# Designing a nanobody against a parvulin-like PPIase

The target, a parvulin-like PPIase or one domain of it: MTKQISASHILISTENLPPDEAQRKIKKLKQRISQGETFAQVAREASSCPSSARGGSLGTFAKGQMVPEFEEVAFALEPGEISEPVKTEFGYHLILRQT

The starting nanobody, numbered sequentially along its chain: EVQLVESGGGLVQAGDSLRLSCTASGRTLFNYDVAWFRQAPGKEREFVSVIEPFDGTTDYADSVRGRFSISADSAKNTVYLQMNSLKPEDTAVYYCAVRHFFRSSSSTRPSDYDHWGQGTQVTVSS

The predicted pose of the binder on its target:
Amino acid sequence: MTKQISASHILISTENLPPDEAQRKIKKLKQRISQGETFAQVAREASSCPSSARGGSLGTFAKGQMVPEFEEVAFALEPGEISEPVKTEFGYHLILRQT
Amino acid sequence: EVQLVESGGGLVQAGDSLRLSCTASGRTLFNYDVAWFRQAPGKEREFVSVIEPFDGTTDYADSVRGRFSISADSAKNTVYLQMNSLKPEDTAVYYCAVRHFFRSSSSTRPSDYDHWGQGTQVTVSS
Repeated sequence: MTKQISASHILISTENLPPDEAQRKIKKLKQRISQGETFAQVAREASSCPSSARGGSLGTFAKGQMVPEFEEVAFALEPGEISEPVKTEFGYHLILRQT
Repeated sequence: EVQLVESGGGLVQAGDSLRLSCTASGRTLFNYDVAWFRQAPGKEREFVSVIEPFDGTTDYADSVRGRFSISADSAKNTVYLQMNSLKPEDTAVYYCAVRHFFRSSSSTRPSDYDHWGQGTQVTVSS
């Protein structure tokens, strides 16, 4: 049986933004969360991904369903843990593992 | 990389139905908006329909709304376009295309799609 997890994410896209600038933005978003803003609120306000409308929620997924760089980090998180910034071909992510 | 193969096209008469299939290999369609576009002779490629992953949100071009229905079967890694009440003006090569949903919202512009199938011909005679 394939392991499944539930997670949310915030993406700062590098489609129209230099990678170093996207990295700085995602780091600031992590700081806002550490200072009391909820992950979901920050996702709704700042995430480039359409999941922002759901507070960043991606629901439940198994290995093989997400891009490799994202998946590697997400499955290594503990429930409730927020990742360091993760680089993918789409930009920089914060990942919150929920279950 | 994802590879797409369309099937189900053919010659039918006005009023008939067809179901097109778009099957992916190389990666699952789980994280992709999957869209159908069509191109009639002498015309630009135009948007037909899109399905978003996760919640299955769909959209349709006004010219097909109410007649066409898009759906997905994740177990088969396949997206379908059910085409009912076909008209001669639906004659075109139909393409499926994908856009990773981590990019912005789904799009009706062909240039926003990353990977394309080879197309399947639909011909509707009167």

All the structures and binding effects here come from computation, and none was measured.

## CDR1 and the CDR3 stem

With N31A+F101S+Y113F engineered into the binder, the target was predicted to find it a far tighter partner. Binder N31 had hydrogen-bonded to the backbone of target Q65 and rested against M66, whereas alanine only grazed both. In CDR3, F101 had lain against target C49 and L58, while serine just brushed C49 and P50. Position 113 made no steady contact either way.

Elsewhere, binder D55 gained a salt bridge to target R54, and binder F102 reached target M66. Smaller side chains may have let the loops settle better, though no single change could be credited. This design became the incumbent, the base for further changes.

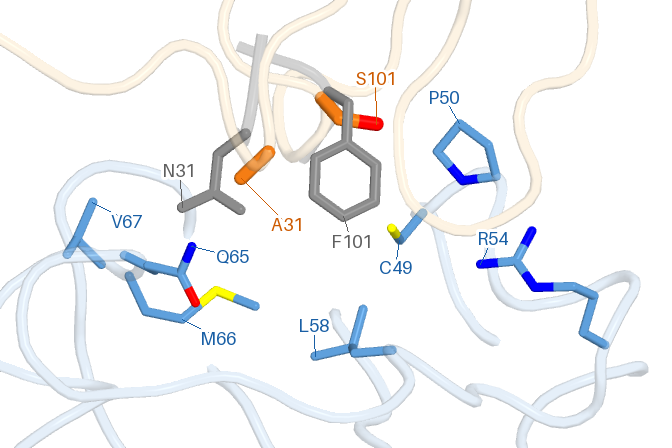
F101S and N31A near target C49, P50, L58, Q65 and M66, with old side chains gray, new ones orange and target residues blue. In every panel, a dashed line is a polar contact in that particular model; only those that persist from model to model count as bonds in the text.

The F30Y+S105D+T108L variant was predicted to bind worse, and was dropped. In CDR1, Y30 kept phenylalanine's contacts with target F61, Q65 and M66 and added hydrogen bonds to the backbone of L58 and T60. In CDR3, L108 made no steady contact, but D105 put a negative charge near target E15. That repulsion may have outweighed the new bonds, and binder F102 also lost touch with target M66.

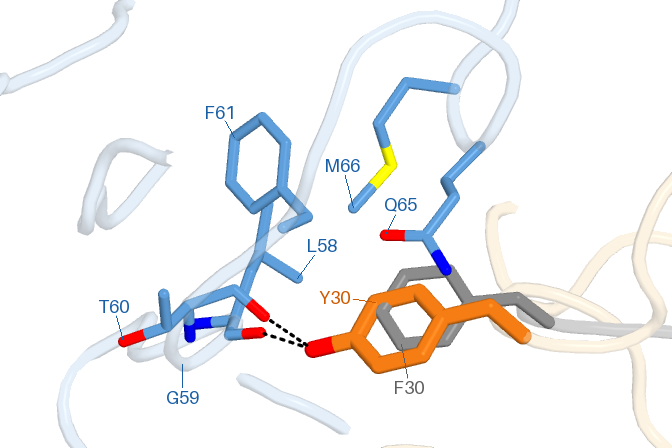
F30Y beside target L58, T60, F61, Q65 and M66.

Our model suggested that F30V+A31N greatly hindered recognition of the target. The variant could not be placed reliably, so its contacts were unknown. Valine is probably too short to cover target F61, Q65 and M66 as the ring of binder F30 had, and restoring asparagine may also have undone part of the earlier gain. The incumbent stayed.

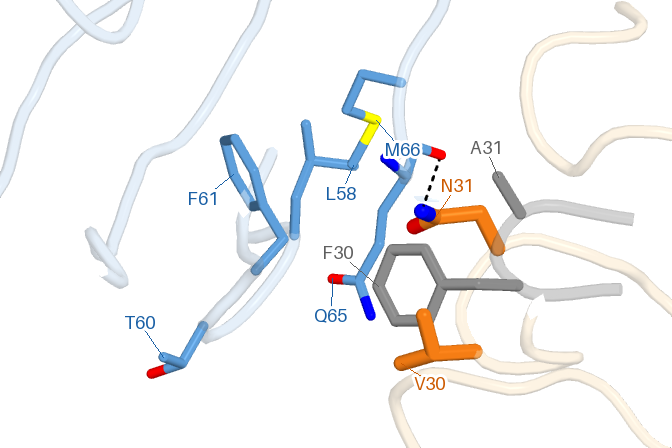
F30V and A31N near target F61, Q65 and M66.

Under T28S+F30Y, the modelled interface became stronger. Binder S28 sat against target Q65 much as threonine had. Y30 again kept its ring contacts and hydrogen-bonded to the backbone of target L58 and T60, something phenylalanine's side chain cannot do. Binder F102 again lost target M66, which suggested that the earlier tyrosine design had suffered more from its CDR3 changes than from that loss. The pair was carried forward.

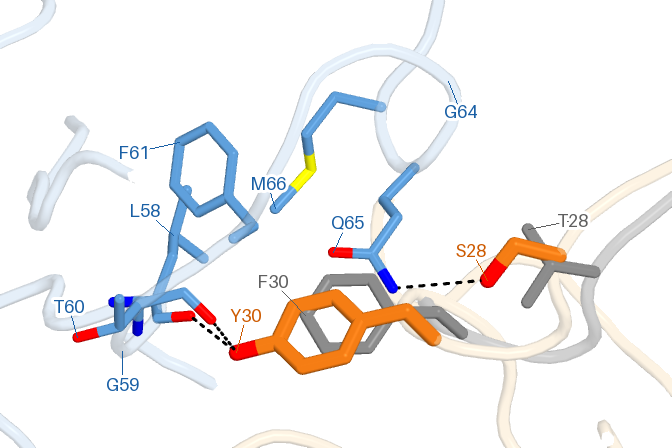
F30Y and T28S with target L58, T60, F61 and Q65.

Adding Y30R+H100N+S101V+F113Y gave the target what was predicted to be a far looser partner, and the design was set aside. No dependable binding geometry emerged. Arginine replaced the binder's well-seated tyrosine with a flexible, charged chain, while asparagine removed the H100 ring that had leaned on target V67 and F90. Either could have hurt, and the effects at binder 101 and 113 could not be separated from them.

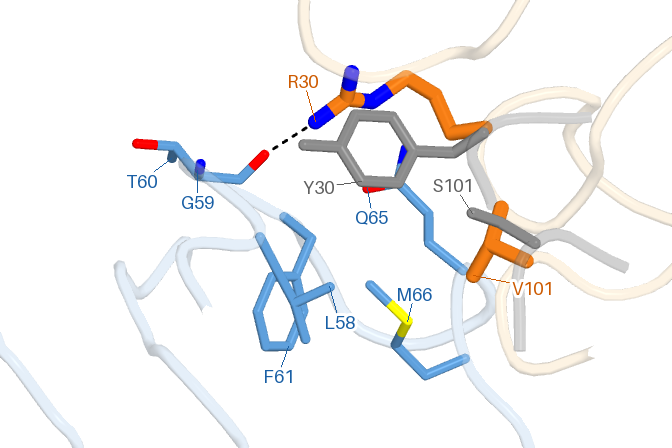
Y30R and S101V with target L58, T60, F61, Q65 and M66.

## The CDR3 tip and CDR1

The S28Y+R103F variant was expected to bind far worse. Its position on the target was uncertain, and it was not kept. Tyrosine may have been too bulky where binder S28 met target Q65. Binder R103 had lain against target F90, and phenylalanine, though a plausible partner for another ring, lacks arginine's flexibility and a charge suited to neighbouring target E89.

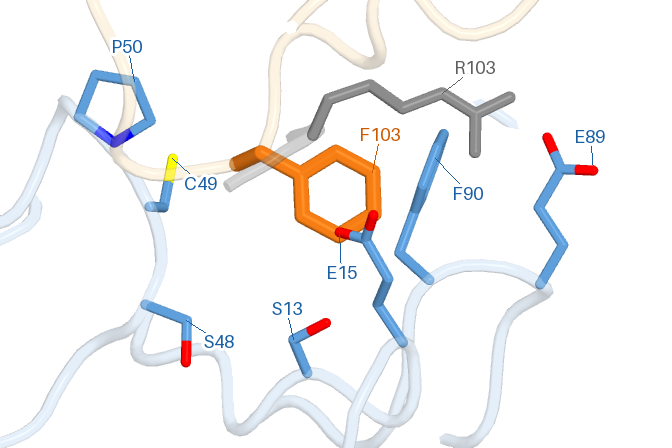
R103F with target E15, S48, E89 and F90.

According to our model, Y30K+F102G+R103G severely hindered recognition. Binder F102 had nestled among target H9, C49, L58, F70, F90 and H93, a largely aromatic and hydrophobic pocket. Glycine leaves nothing to fill it, and two in a row probably loosened the loop. With binder R103's contact to target F90 and the Y30 ring also removed, the model found no convincing fit, and the incumbent held.

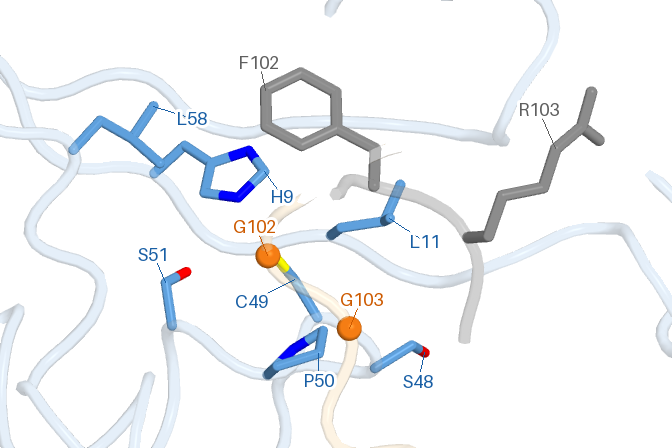
F102G and R103G, laid onto the earlier design's pose, near target H9, L11, C49 and L58.

With S28N+Y30K+D55N, the predicted interface became much weaker. No trustworthy complex emerged, and the design was discarded. Lysine could not supply binder Y30's flat ring, and neutral N55 in CDR2 could not keep the salt bridge to target R54. Both were plausible costs, leaving the effect of a larger side chain at binder 28 unclear.

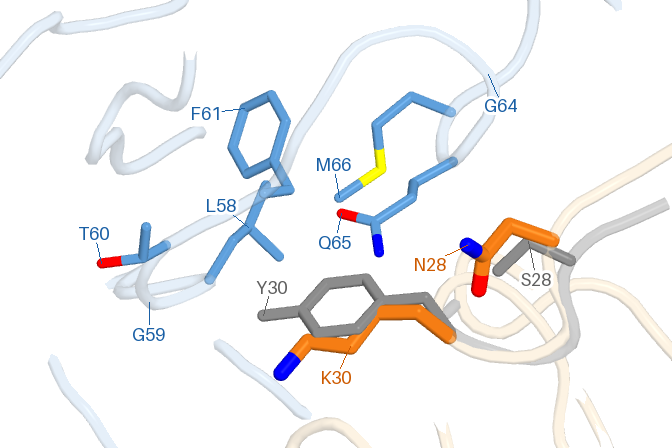
Y30K and S28N near target L58, T60, F61 and Q65.

Once S28Q+Y30F was built in, the target was expected to find the binder a much looser partner. Binder F30 still lay against target F61, Q65 and M66, but the hydrogen bonds to the L58 and T60 backbone went with the hydroxyl. Binder Q28, despite its length, only skimmed target Q65. The result supported a role for the hydroxyl, although glutamine may have shared the blame. S28 and Y30 stayed.

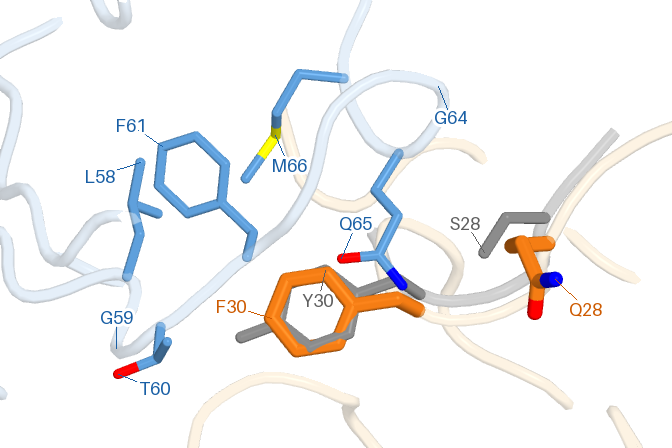
Y30F and S28Q beside target L58, T60, F61 and Q65.

The F102L+R103K+S104G variant bound far worse in the prediction, and was dropped. It could not be docked with any certainty. Leucine keeps the hydrophobicity of binder F102 but lacks a flat face for the pocket's rings, and lysine keeps R103's charge without its planar tip. Glycine removed the side chain of binder S104, which had hydrogen-bonded to target E15. Mild-looking changes apparently added up.

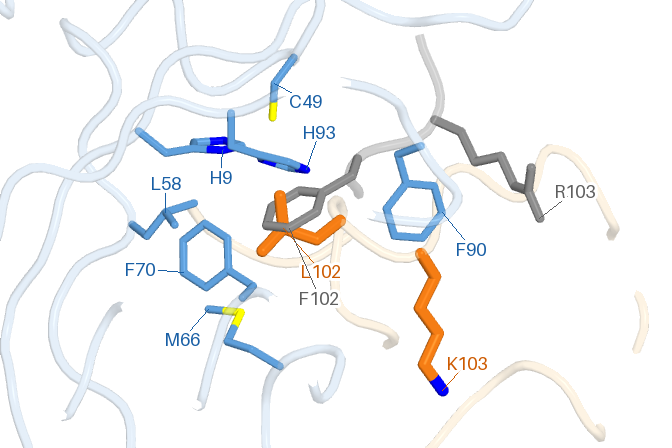
F102L and R103K with target H9, L58, F70, F90 and H93.

## CDR2 and the length of CDR3

Our model indicated that D33Y+P53L+F54I enhanced recognition of the target. In CDR2, binder F54 had touched target R54, L58 and M66, while isoleucine kept only L58. Binder Y33 lightly touched target P50, where aspartate had made no steady contact, and position 53 stayed clear of the target.

Binder E52 now formed a salt bridge to target R54, perhaps because removing the ring made room or losing D33 eased local charge crowding. Binder S104 also settled against target S48, though binder F102 lost target C49. This became the incumbent.

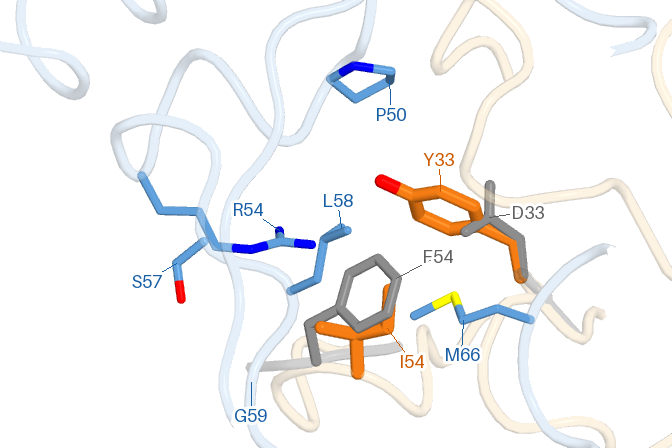
F54I and D33Y near target P50, R54, L58 and M66.

Under S28I+F102N+S104Y, the computed interface became far weaker, so the incumbent remained. The model could not settle on a binding mode. Asparagine is small and polar, a poor match for binder F102's pocket. Tyrosine probably crowded the spot where binder S104 had hydrogen-bonded to target E15 through both backbone and side chain, and I28 added bulk beside target Q65.

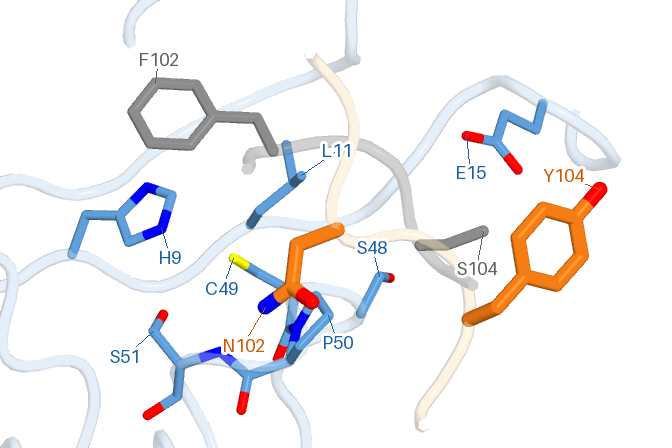
F102N and S104Y, laid onto the earlier design's pose, near target H9, E15, S48 and C49.

Engineering in Y33F+F102I+S106W was predicted to make the binder a far looser partner. Binder I102 touched target C49 and F90 but gave up H9, L58, M66, F70 and H93, and binder H100 lost target V67. Binder F33 brushed target P50 as tyrosine had, while W106 lost serine's faint contact with it. The poorly filled pocket was the likeliest cause, and the design was not kept.

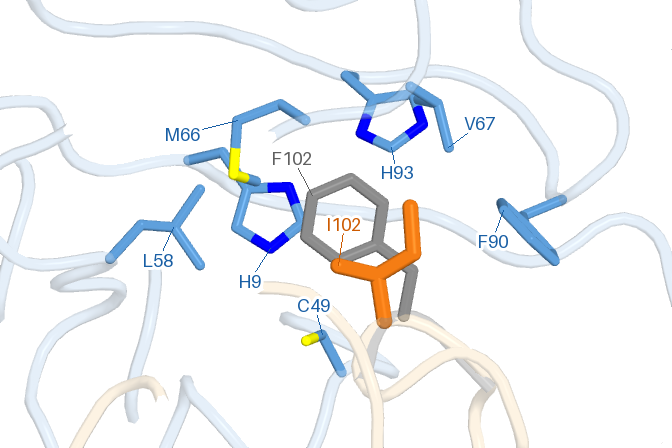
F102I among target H9, C49, L58, F90 and H93.

The R27S+D55V+S105D variant was computed to bind worse, leaving the incumbent in place. Binder V55 still rested on target R54 but could not pair with its charge, and binder E52's salt bridge disappeared too. Binder position 27 lost light contacts with target M66 and V67, as did 105 with P50. Losing both bridges seemed the most likely explanation.

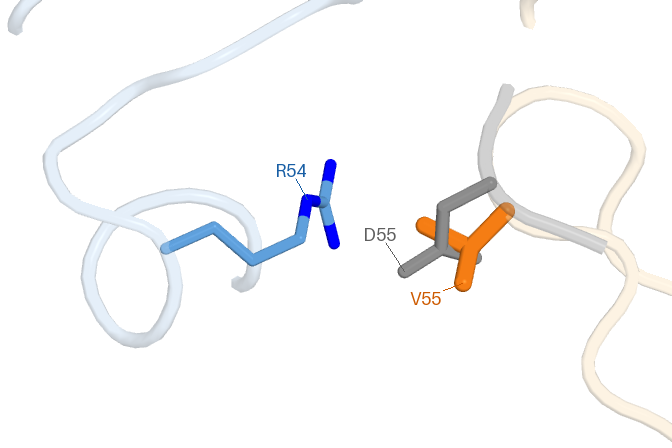
D55V next to target R54.

Our model suggested that S104T+S106T+T108L+D112T improved recognition. Binder T104 preserved serine's hydrogen bonds to target E15 and its contact with S48, while also pressing against E15. Binder T106 turned a glancing touch on target P50 into a firm one. Threonine's extra methyl group plausibly filled small gaps at both sites. Binder 108 and 112 made no steady contact, and D55 lay less closely against target R54 but kept its salt bridge. All four changes were carried forward.

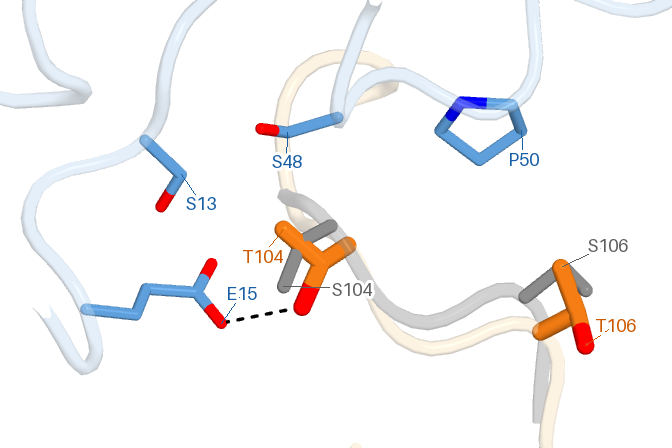
S104T and S106T with target S13, E15, S48 and P50.

With I54N+F102L, the interface was predicted to become much weaker, and the design was set aside. No reliable placement was found. Asparagine put a polar group where binder I54 had met the hydrophobic target L58, and leucine probably fitted the pocket less well than the F102 ring.

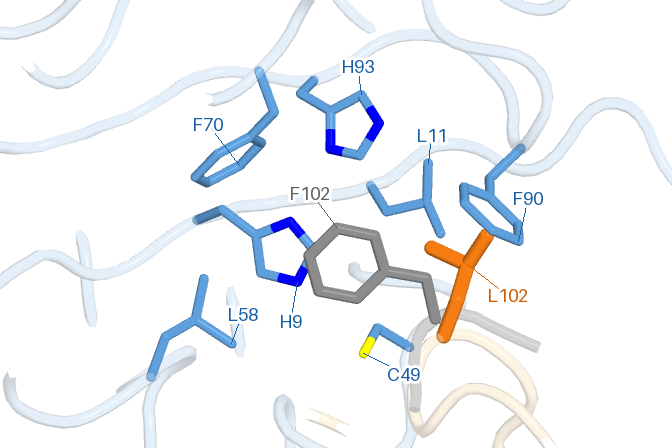
F102L, laid onto the earlier design's pose, among target H9, L58, F70, F90 and H93.

## The whole interface

The best design overall combined N31A+F101S+Y113F, T28S+F30Y, D33Y+P53L+F54I and S104T+S106T+T108L+D112T. It was predicted to bind far better than the starting nanobody, with a confidently modelled interface.

Its sequence: EVQLVESGGGLVQAGDSLRLSCTASGRSLYAYYVAWFRQAPGKEREFVSVIELIDGTTDYADSVRGRFSISADSAKNTVYLQMNSLKPEDTAVYYCAVRHSFRTSTSLRPSTFDHWGQGTQVTVSS

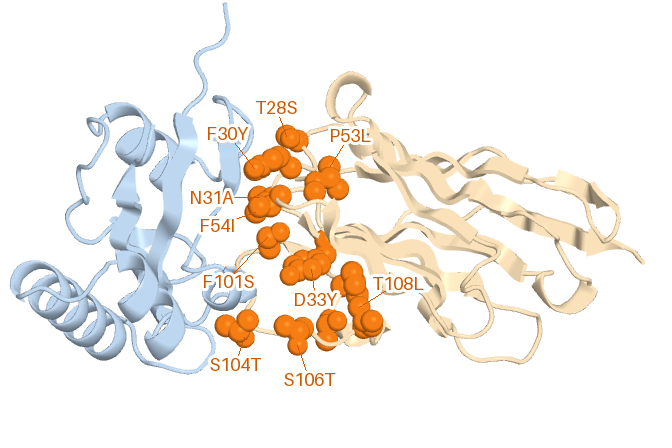
The whole final complex, with the target pale blue, the binder pale orange and side chains that differ from the start as orange spheres.

The predictions favored two aromatic anchors on the binder. F102 filled the pocket formed by target H9, L58, F70, F90 and H93, and every design that replaced it fared far worse. Y30 laid its ring against target F61, Q65 and M66 while hydrogen-bonding to the backbone of L58 and T60.

Around these, the favored binder residues were small at 28, 31 and 101, and compact and hydrophobic at 54, against target L58. Threonines suited 104, beside target E15 and S48, and 106, against P50. Binder H100 and R103 rested on target F90, and opposite charges paired up: binder E52 and D55 with target R54, and binder R103 with target E89.

Because changes always came in groups, these preferences remain inferences. On that footing, the predictions argued against giving up either anchor ring, adding bulk at binder 28, removing the acid at binder 55, or placing one at binder 105 near target E15.